Design review: a minibinder for a Thiothrix PIN family toxin

The target is the PIN family toxin component of a toxin-antitoxin system from Thiothrix, possibly a single domain of the full protein.

Target sequence: MNQEKKRVIFDTNALISAVIKPDSFPSFVFEYAKTHEHLFYSSATLAELRRVVDLPKFETYRRRFGDNREGFFLSYQEQATEANPAFTVTDCRDKDDNKFLALALSVDAEIIVSGDSDLLVLNPYQNIRILTIRQYAQDRGLAD

The binder is a helical protein of 63 residues, with this starting sequence: LKEAIARLSREERERLEELSIRAFKVALNILEELERRGASEEEIEAIHAVMGVLQRIFRYASQ

The predicted pose of the binder on its target:
Amino acid sequence: MNQEKKRVIFDTNALISAVIKPDSFPSFVFEYAKTHEHLFYSSATLAELRRVVDLPKFETYRRRFGDNREGFFLSYQEQATEANPAFTVTDCRDKDDNKFLALALSVDAEIIVSGDSDLLVLNPYQNIRILTIRQYAQDRGLAD
Amino acid sequence: LKEAIARLSREERERLEELSIRAFKVALNILEELERRGASEEEIEAIHAVMGVLQRIFRYASQ
Repeated sequence: MNQEKKRVIFDTNALISAVIKPDSFPSFVFEYAKTHEHLFYSSATLAELRRVVDLPKFETYRRRFGDNREGFFLSYQEQATEANPAFTVTDCRDKDDNKFLALALSVDAEIIVSGDSDLLVLNPYQNIRILTIRQYAQDRGLAD
Repeated sequence: LKEAIARLSREERERLEELSIRAFKVALNILEELERRGASEEEIEAIHAVMGVLQRIFRYASQ
């Protein structure tokens, strides 16, 4: 049974988990989200993702599992919606993570999927649930 | 595989999508059990291959 789409944002580390190991649990969860949710990114979050995924420390993964970056970005930008908040927030201890909160508020997001403890401790942020990949998957029926 | 799945009815694709999700959940449980027991690299690789096929089926069925 199909569920109603939710407005969802993935943070950078959750997306990195999906891109560096194809055929993994994070990769599967993200494939589900691309087709069953309304995904959002901002120019700032996309730029961070590009910078981080290109870091040399991920070259070992690319040699072992293949370089999945081009296809990932094409698909992500094609299926997600770009939104750029006109405001900032300062509620997260890690200042670099506040852009995900601002984005979520600007699009009335229902879920932020994150592996970052500084974001996770804010759950719930107003009406926004902040969930790990596993918790999101459980919420959507992809895991037990 | 993609073309064959694309020719299915909407109802058949929805069913296939549902089955692929259920199968992936089982495959994930198997992988976790194998890792806990220290299974061979061959067994681990086999379950990863199954998970990959299920992900492709899911992707094509959900388009």

The site on the target includes the helical residues F25, F28, E31, Y32 and H36, a loop from K21 to S24, and the tail from G141 to D144. The binder meets it with helices 2 and 3. Changes in binding, like the structures described, come from computation and not from experiment. Each mutant is made from and compared with the reference, the best design so far, which at first is the starting sequence.

Mutant 1. The swaps are L to N at position 28 in helix 2 and Q to S at position 55 in helix 3. Computed binding goes up. Binder N28 rests against target F25, as the leucine does. The short serine gives up the glutamine's contacts with target S27, F28 and E31 and touches D23 instead. Meanwhile binder I21 reaches target F28, and binder R59 forms a salt bridge with target D23. The helices may be settling into a better fit, though neither swap can be credited alone. Both are carried into the new reference.

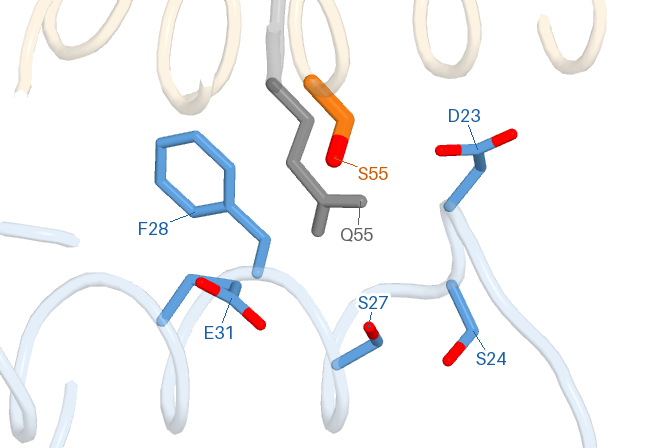
Q to S at binder position 55, with the old side chain gray, the new one orange, and target D23, S24, S27, F28 and E31 blue. Only one of the repeated predictions is pictured each time, with dashes for its possible hydrogen bonds; a bond that most other predictions lack is treated as absent in the text.

Mutant 2. N to M at position 28 comes with F to Y at position 58 in helix 3, and computed binding goes down. In the reference, binder N28 touches target F25, while binder F58 lies against target F28, E31 and Y32. The mutant cannot be placed reliably on the target, so its contacts are unknown.

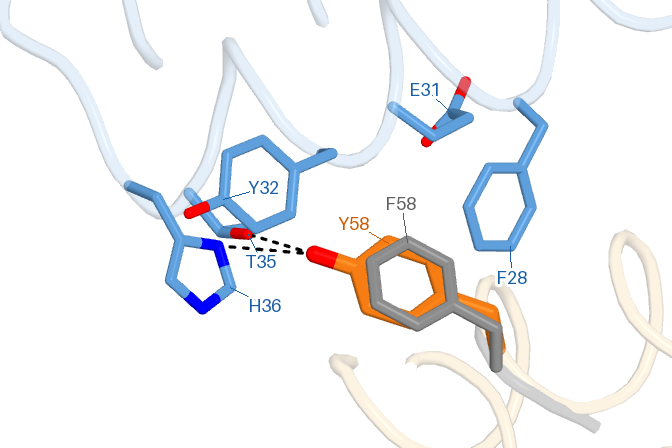
F to Y at binder position 58, beside target F28, E31, Y32, T35 and H36.

Mutant 3. Swapping S to E at position 55 and F to V at position 58 sends computed binding down. The glutamate leaves target D23 for F28 and E31, bringing two negative charges together. The valine keeps only target F28 of the ring's three partners. Binder I21 also loses target F28, and binder R59 loses target D23 and E31. Repulsion and thinner packing are both plausible causes.

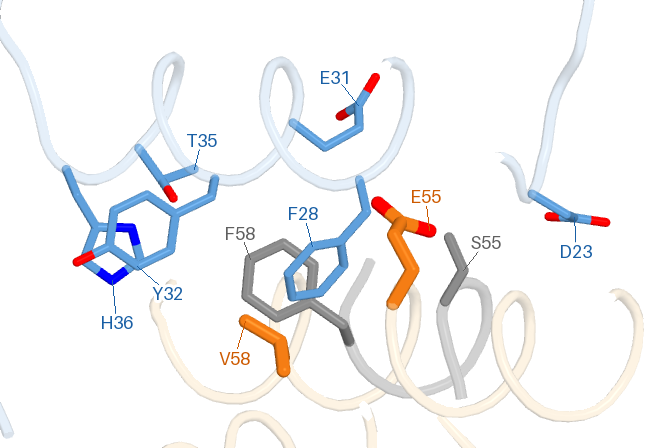
S to E at binder position 55 and F to V at 58, near target D23, F28, E31 and Y32.

Mutant 4. Helix 2 takes E to L at position 17 and I to V at position 21. Computed binding falls. Leucine cannot make the hydrogen bond that binder E17 forms with target H36, and valine has less reach than the isoleucine touching target F28 and Y32. Either could matter, but there is no dependable model of the complex to show it.

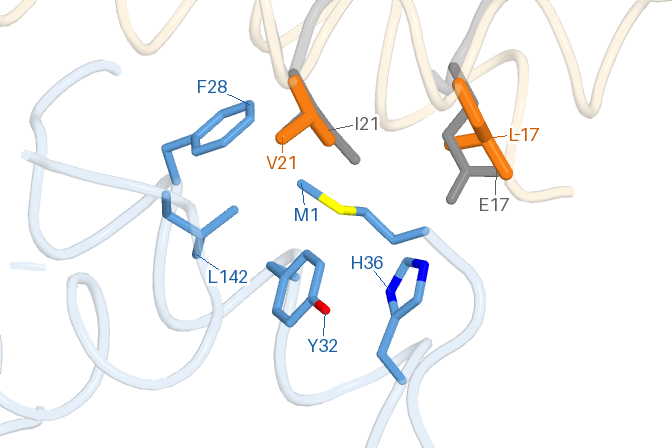
E to L at binder position 17 and I to V at 21, with target M1, F28, Y32, H36 and L142.

Mutant 5. With K to V at position 25 in helix 2, computed binding goes down. The lysine lies along target L142 and A143 and pairs with D144, whereas valine touches only L142. The hydrogen bond from binder N29 to target D144 also disappears, and a new contact between binder S62 and target T35 does not compensate. The target's acidic tail appears to suit a long, positive side chain.

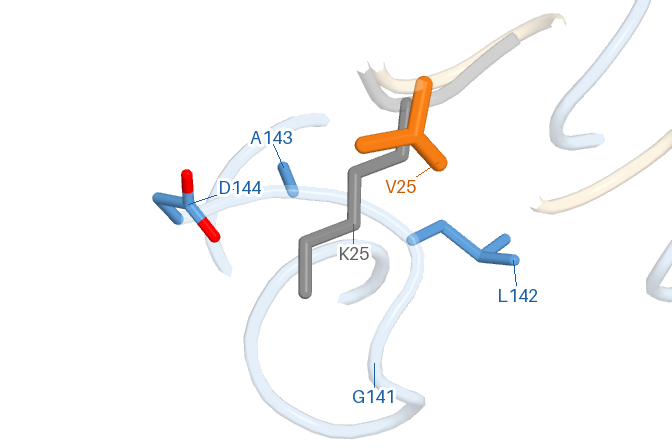
K to V at binder position 25, next to target G141, L142, A143 and D144.

Mutant 6. The swaps are N to R at position 28 and R to V at position 59 in helix 3. Computed binding drops sharply. A bulky charge now occupies the position facing target F25, and valine cannot reproduce the salt bridge from binder R59 to target D23. Both are possible costs, although the mutant's placement is too uncertain to tell.

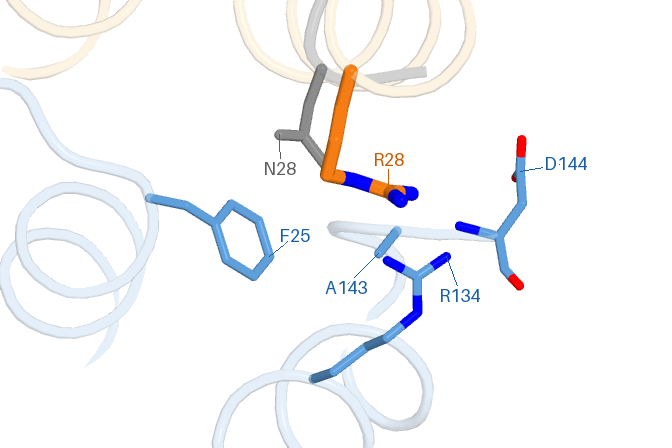
N to R at binder position 28, with target F25, R134, A143 and D144.

Mutant 7. F to Y at position 58, together with R to E at position 59, takes computed binding far down. No trustworthy complex emerges. In the reference, binder R59 contacts target D23 and E31, so reversing its charge probably introduces repulsion, on top of any effect of the tyrosine.

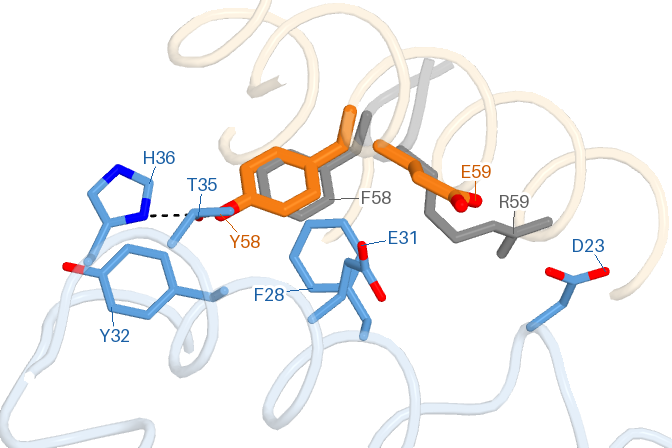
F to Y at binder position 58 and R to E at 59, near target D23, F28, E31 and Y32.

Mutant 8. Here F to Y at position 58 is made alone, and computed binding goes down. The tyrosine keeps the ring's contacts with target F28, E31 and Y32, adds packing against H36, and forms hydrogen bonds to T35 and H36. These added contacts do not explain the loss. One possibility is that taking the hydroxyl out of water costs more than its new bonds return.

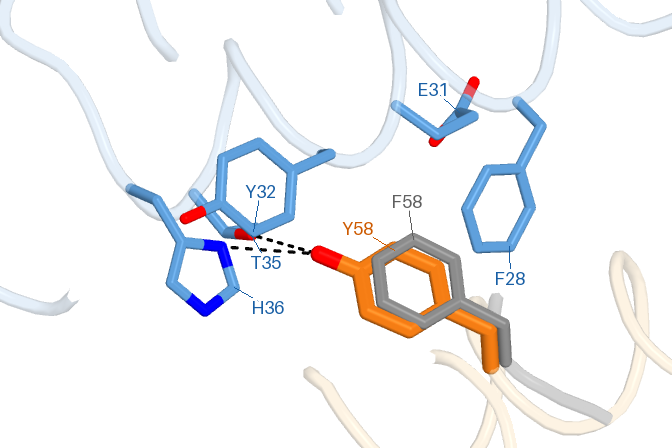
F to Y at binder position 58, among target F28, E31, Y32, T35 and H36.

Mutant 9. Helix 2 receives F to L at position 24 and N to V at position 28. Computed binding goes down steeply. In the reference, binder F24 sits against the rings of target F25 and F28, and binder N28 also touches that F25. Leucine may cover this aromatic surface less well, and valine generally favors helices poorly, but without a reliable complex both explanations are tentative.

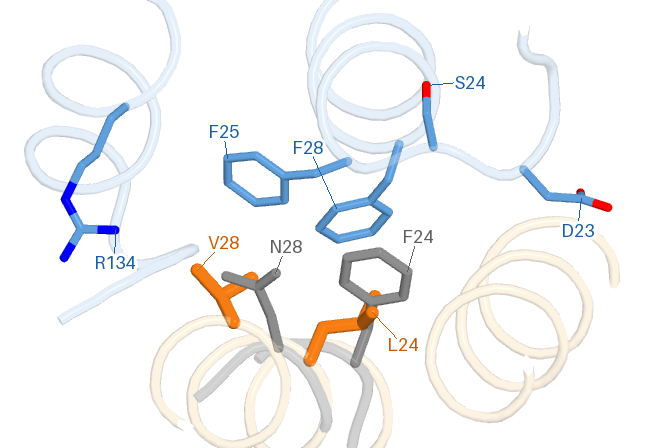
F to L at binder position 24 and N to V at 28, with target D23, S24, F25, F28 and R134.

Mutant 10. K to V at position 25 is paired with N to S at position 29, one turn along helix 2. The result is a large fall in computed binding. Both original residues hold target D144, the lysine by a salt bridge and the asparagine by a hydrogen bond. The new contacts are unresolved, but the fall exceeds that of mutant 5, suggesting that the serine adds a cost when the valine is present.

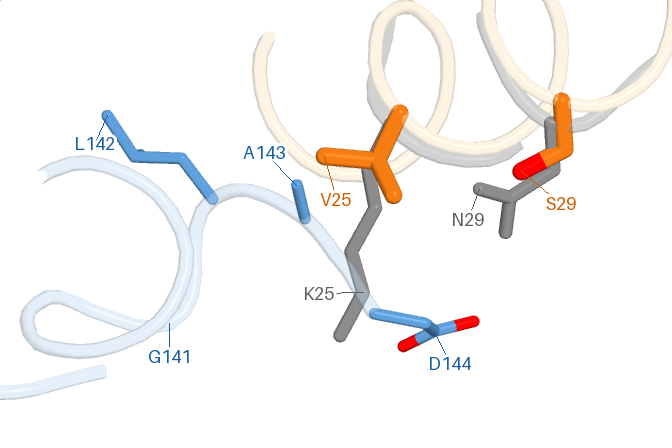
K to V at binder position 25 and N to S at 29, beside target G141 to D144.

Mutant 11. With K to A at position 25 and F to R at position 58, computed binding goes far down. Alanine cannot pair with target D144, and arginine puts a charge where a nonpolar ring meets target F28 and Y32. Two parts of the interface are probably disturbed at once, though the modelling yields no convincing arrangement.

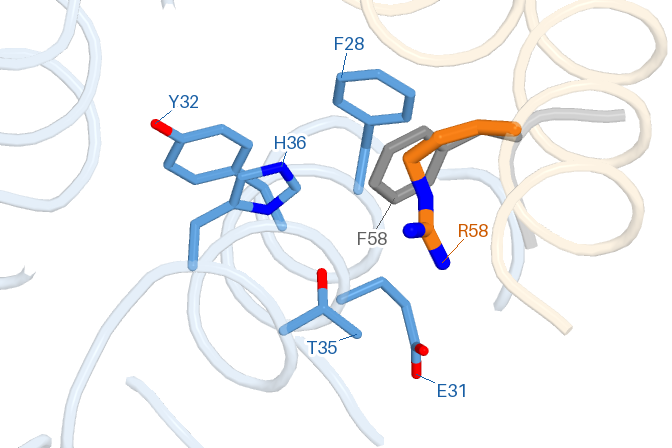
F to R at binder position 58, with target F28, E31, Y32, T35 and H36.

Mutant 12. S to L at position 55 brings computed binding down. The leucine leans on target S27 and F28 in place of the serine's contact with D23, and binder R59 moves its salt bridge from target D23 to E31. Nonpolar bulk alone seems a poor match for this polar, acidic edge of the site.

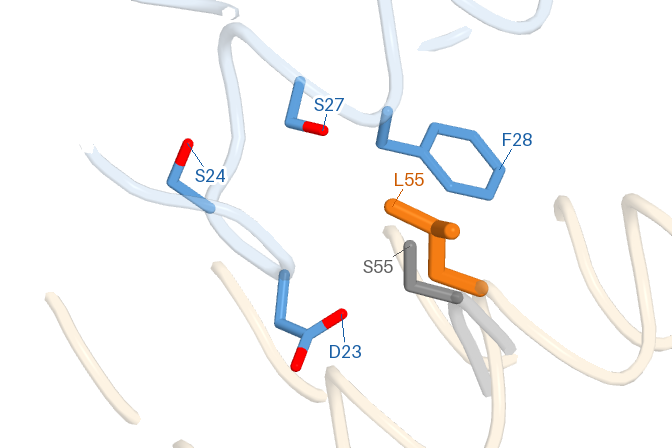
S to L at binder position 55, near target D23, S24, S27 and F28.

Mutant 13. The swap is S to Y at position 20 in helix 2, and computed binding drops a long way. The serine has no consistent contact with the target and the mutant has no clear placement, so contacts offer no explanation. A large ring here might disturb the binder's own helix packing.

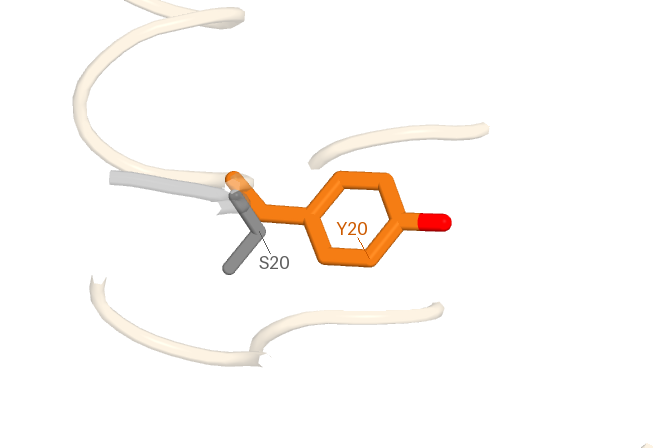
S to Y at binder position 20, with no target residue near enough to be drawn.

Mutant 14. The swap is S to K at position 55, and computed binding goes up strongly. Where the serine touches target D23, the lysine forms hydrogen bonds to the backbone of target P22 and to S27, and lies along S27, F28 and E31. Binder M51 gains contact with target F25, binder R59 switches its salt bridge from target D23 to E31, and binder I21 loses target F28. Glutamate and leucine at position 55 also reach target F28, so the advantage likely comes from lysine's positive, hydrogen-donating tip in acidic surroundings. This mutant becomes the reference.

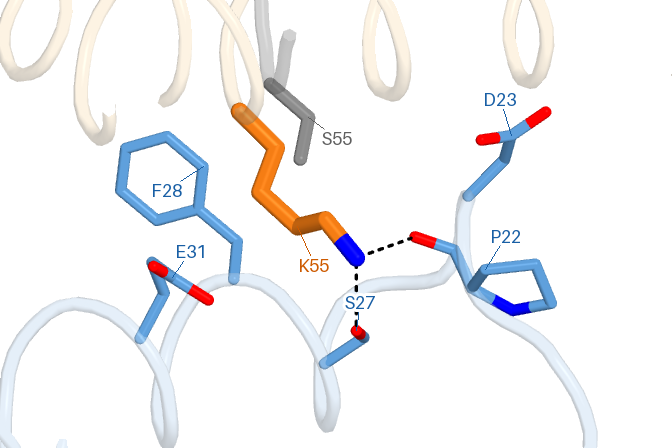
S to K at binder position 55, with target P22, D23, S27, F28 and E31.

Mutant 15. E to F at position 32 in helix 2 is combined with R to N at position 59. Computed binding goes down. The salt bridge from binder E32 to target R134 is lost, and the phenylalanine finds no lasting partner. Binder N59 still touches target E31 but has no charge to pair with it. Either missing bridge could account for the decline.

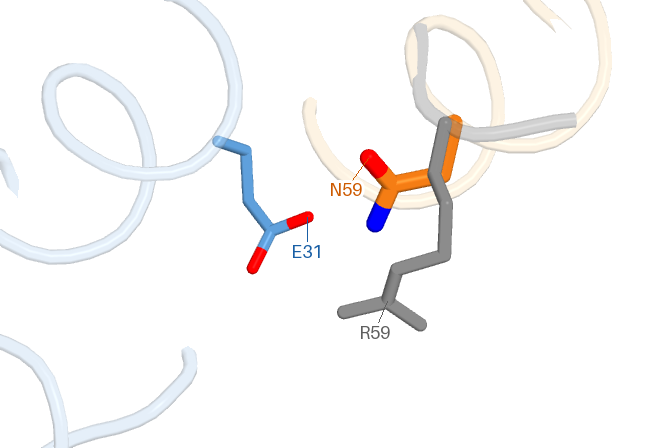
R to N at binder position 59, beside target E31.

Mutant 16. Swapping K to R at position 25 and E to Y at position 32 lowers computed binding. The arginine preserves the lysine's contacts with target G141, L142 and D144 and adds a hydrogen bond to the G141 backbone. The tyrosine gives up the bridge to target R134 with nothing stable in return, and binder R56 loses its bridge to target D23. Lost charge pairs are a likely cause, but the arginine's own effect is not isolated.

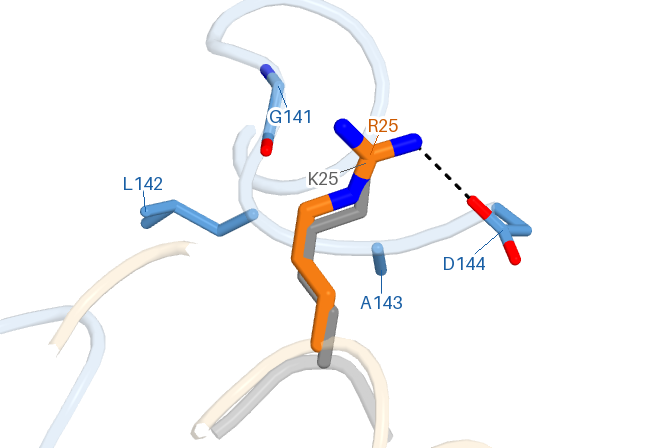
K to R at binder position 25, next to target G141, L142, A143 and D144.

Mutant 17. L to Y at position 31 in helix 2 is combined with H to E at position 48 in helix 3. Computed binding goes up. The histidine only grazes target D23, whereas the glutamate forms a salt bridge with target K21. The tyrosine brushes that same lysine, replacing a leucine with no regular target contact. The new charge pair is the more obvious explanation, but the swaps are not tested apart. Both enter the reference.

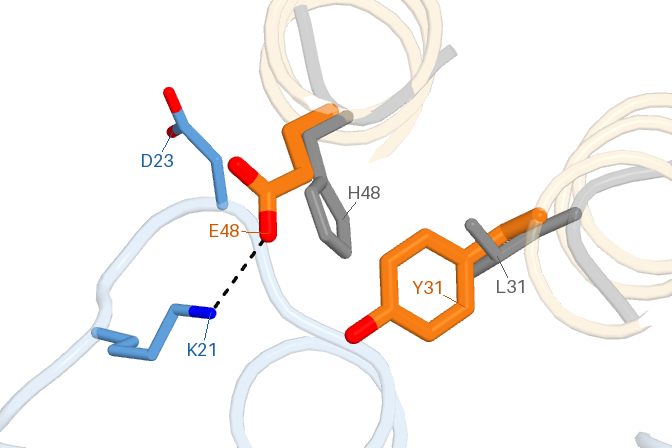
L to Y at binder position 31 and H to E at 48, with target K21 and D23.

Mutant 18. With F to L at position 24 and E to D at position 41 in helix 3, computed binding goes down sharply. The leucine keeps target F28 but loses F25, and the shorter aspartate no longer bridges to target R64. Binder M51 also parts from target F25, while binder K55 loses its packing on target E31 and binder R59 its salt bridge there. Together the two smaller side chains seem to loosen the interface well beyond their own positions.

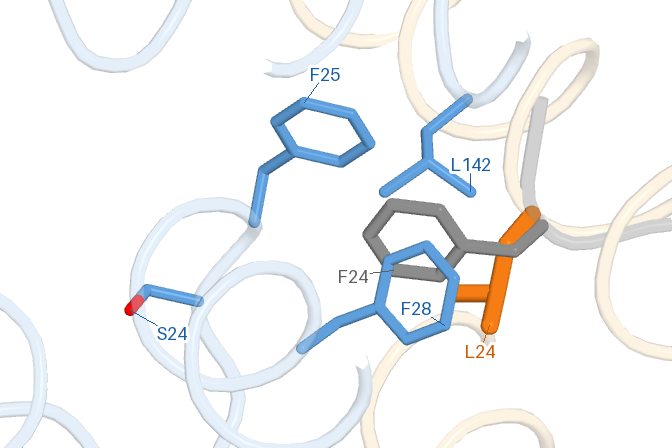
F to L at binder position 24, near target S24, F25, F28 and L142.

The best design overall is mutant 17, which differs from the start by L to N at position 28, L to Y at position 31, H to E at position 48 and Q to K at position 55. Its computed binding is far above that of the starting design, and its interface is predicted with confidence.

Final sequence: LKEAIARLSREERERLEELSIRAFKVANNIYEELERRGASEEEIEAIEAVMGVLKRIFRYASQ

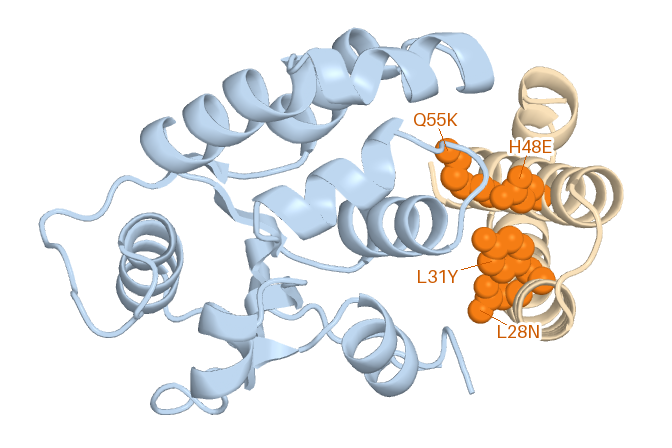
The whole final complex, with the target pale blue, the binder pale orange, and side chains that differ from the start as orange spheres.

The predictions favor a nonpolar center ringed by matched charges. Binder F24 and F58 cover target F25, F28 and Y32 between them, supported by binder I21 and M51. Phenylalanine is preferred even to tyrosine at position 58, and appears worth keeping at 24, though that position is only changed alongside others. The clearest gain is lysine at position 55, reaching target P22 and S27, while lysine at 25 and asparagine at 29 hold target D144. With less direct evidence, the predictions also favor binder glutamates at 32, 41 and 48, facing target R134, R64 and K21 respectively, and arginine at 59 beside target E31. They argue against acidic residues at binder positions 55 and 59, leucine at 55, smaller side chains in the aromatic center, a bulky ring at 20, and trading salt bridges for uncharged side chains.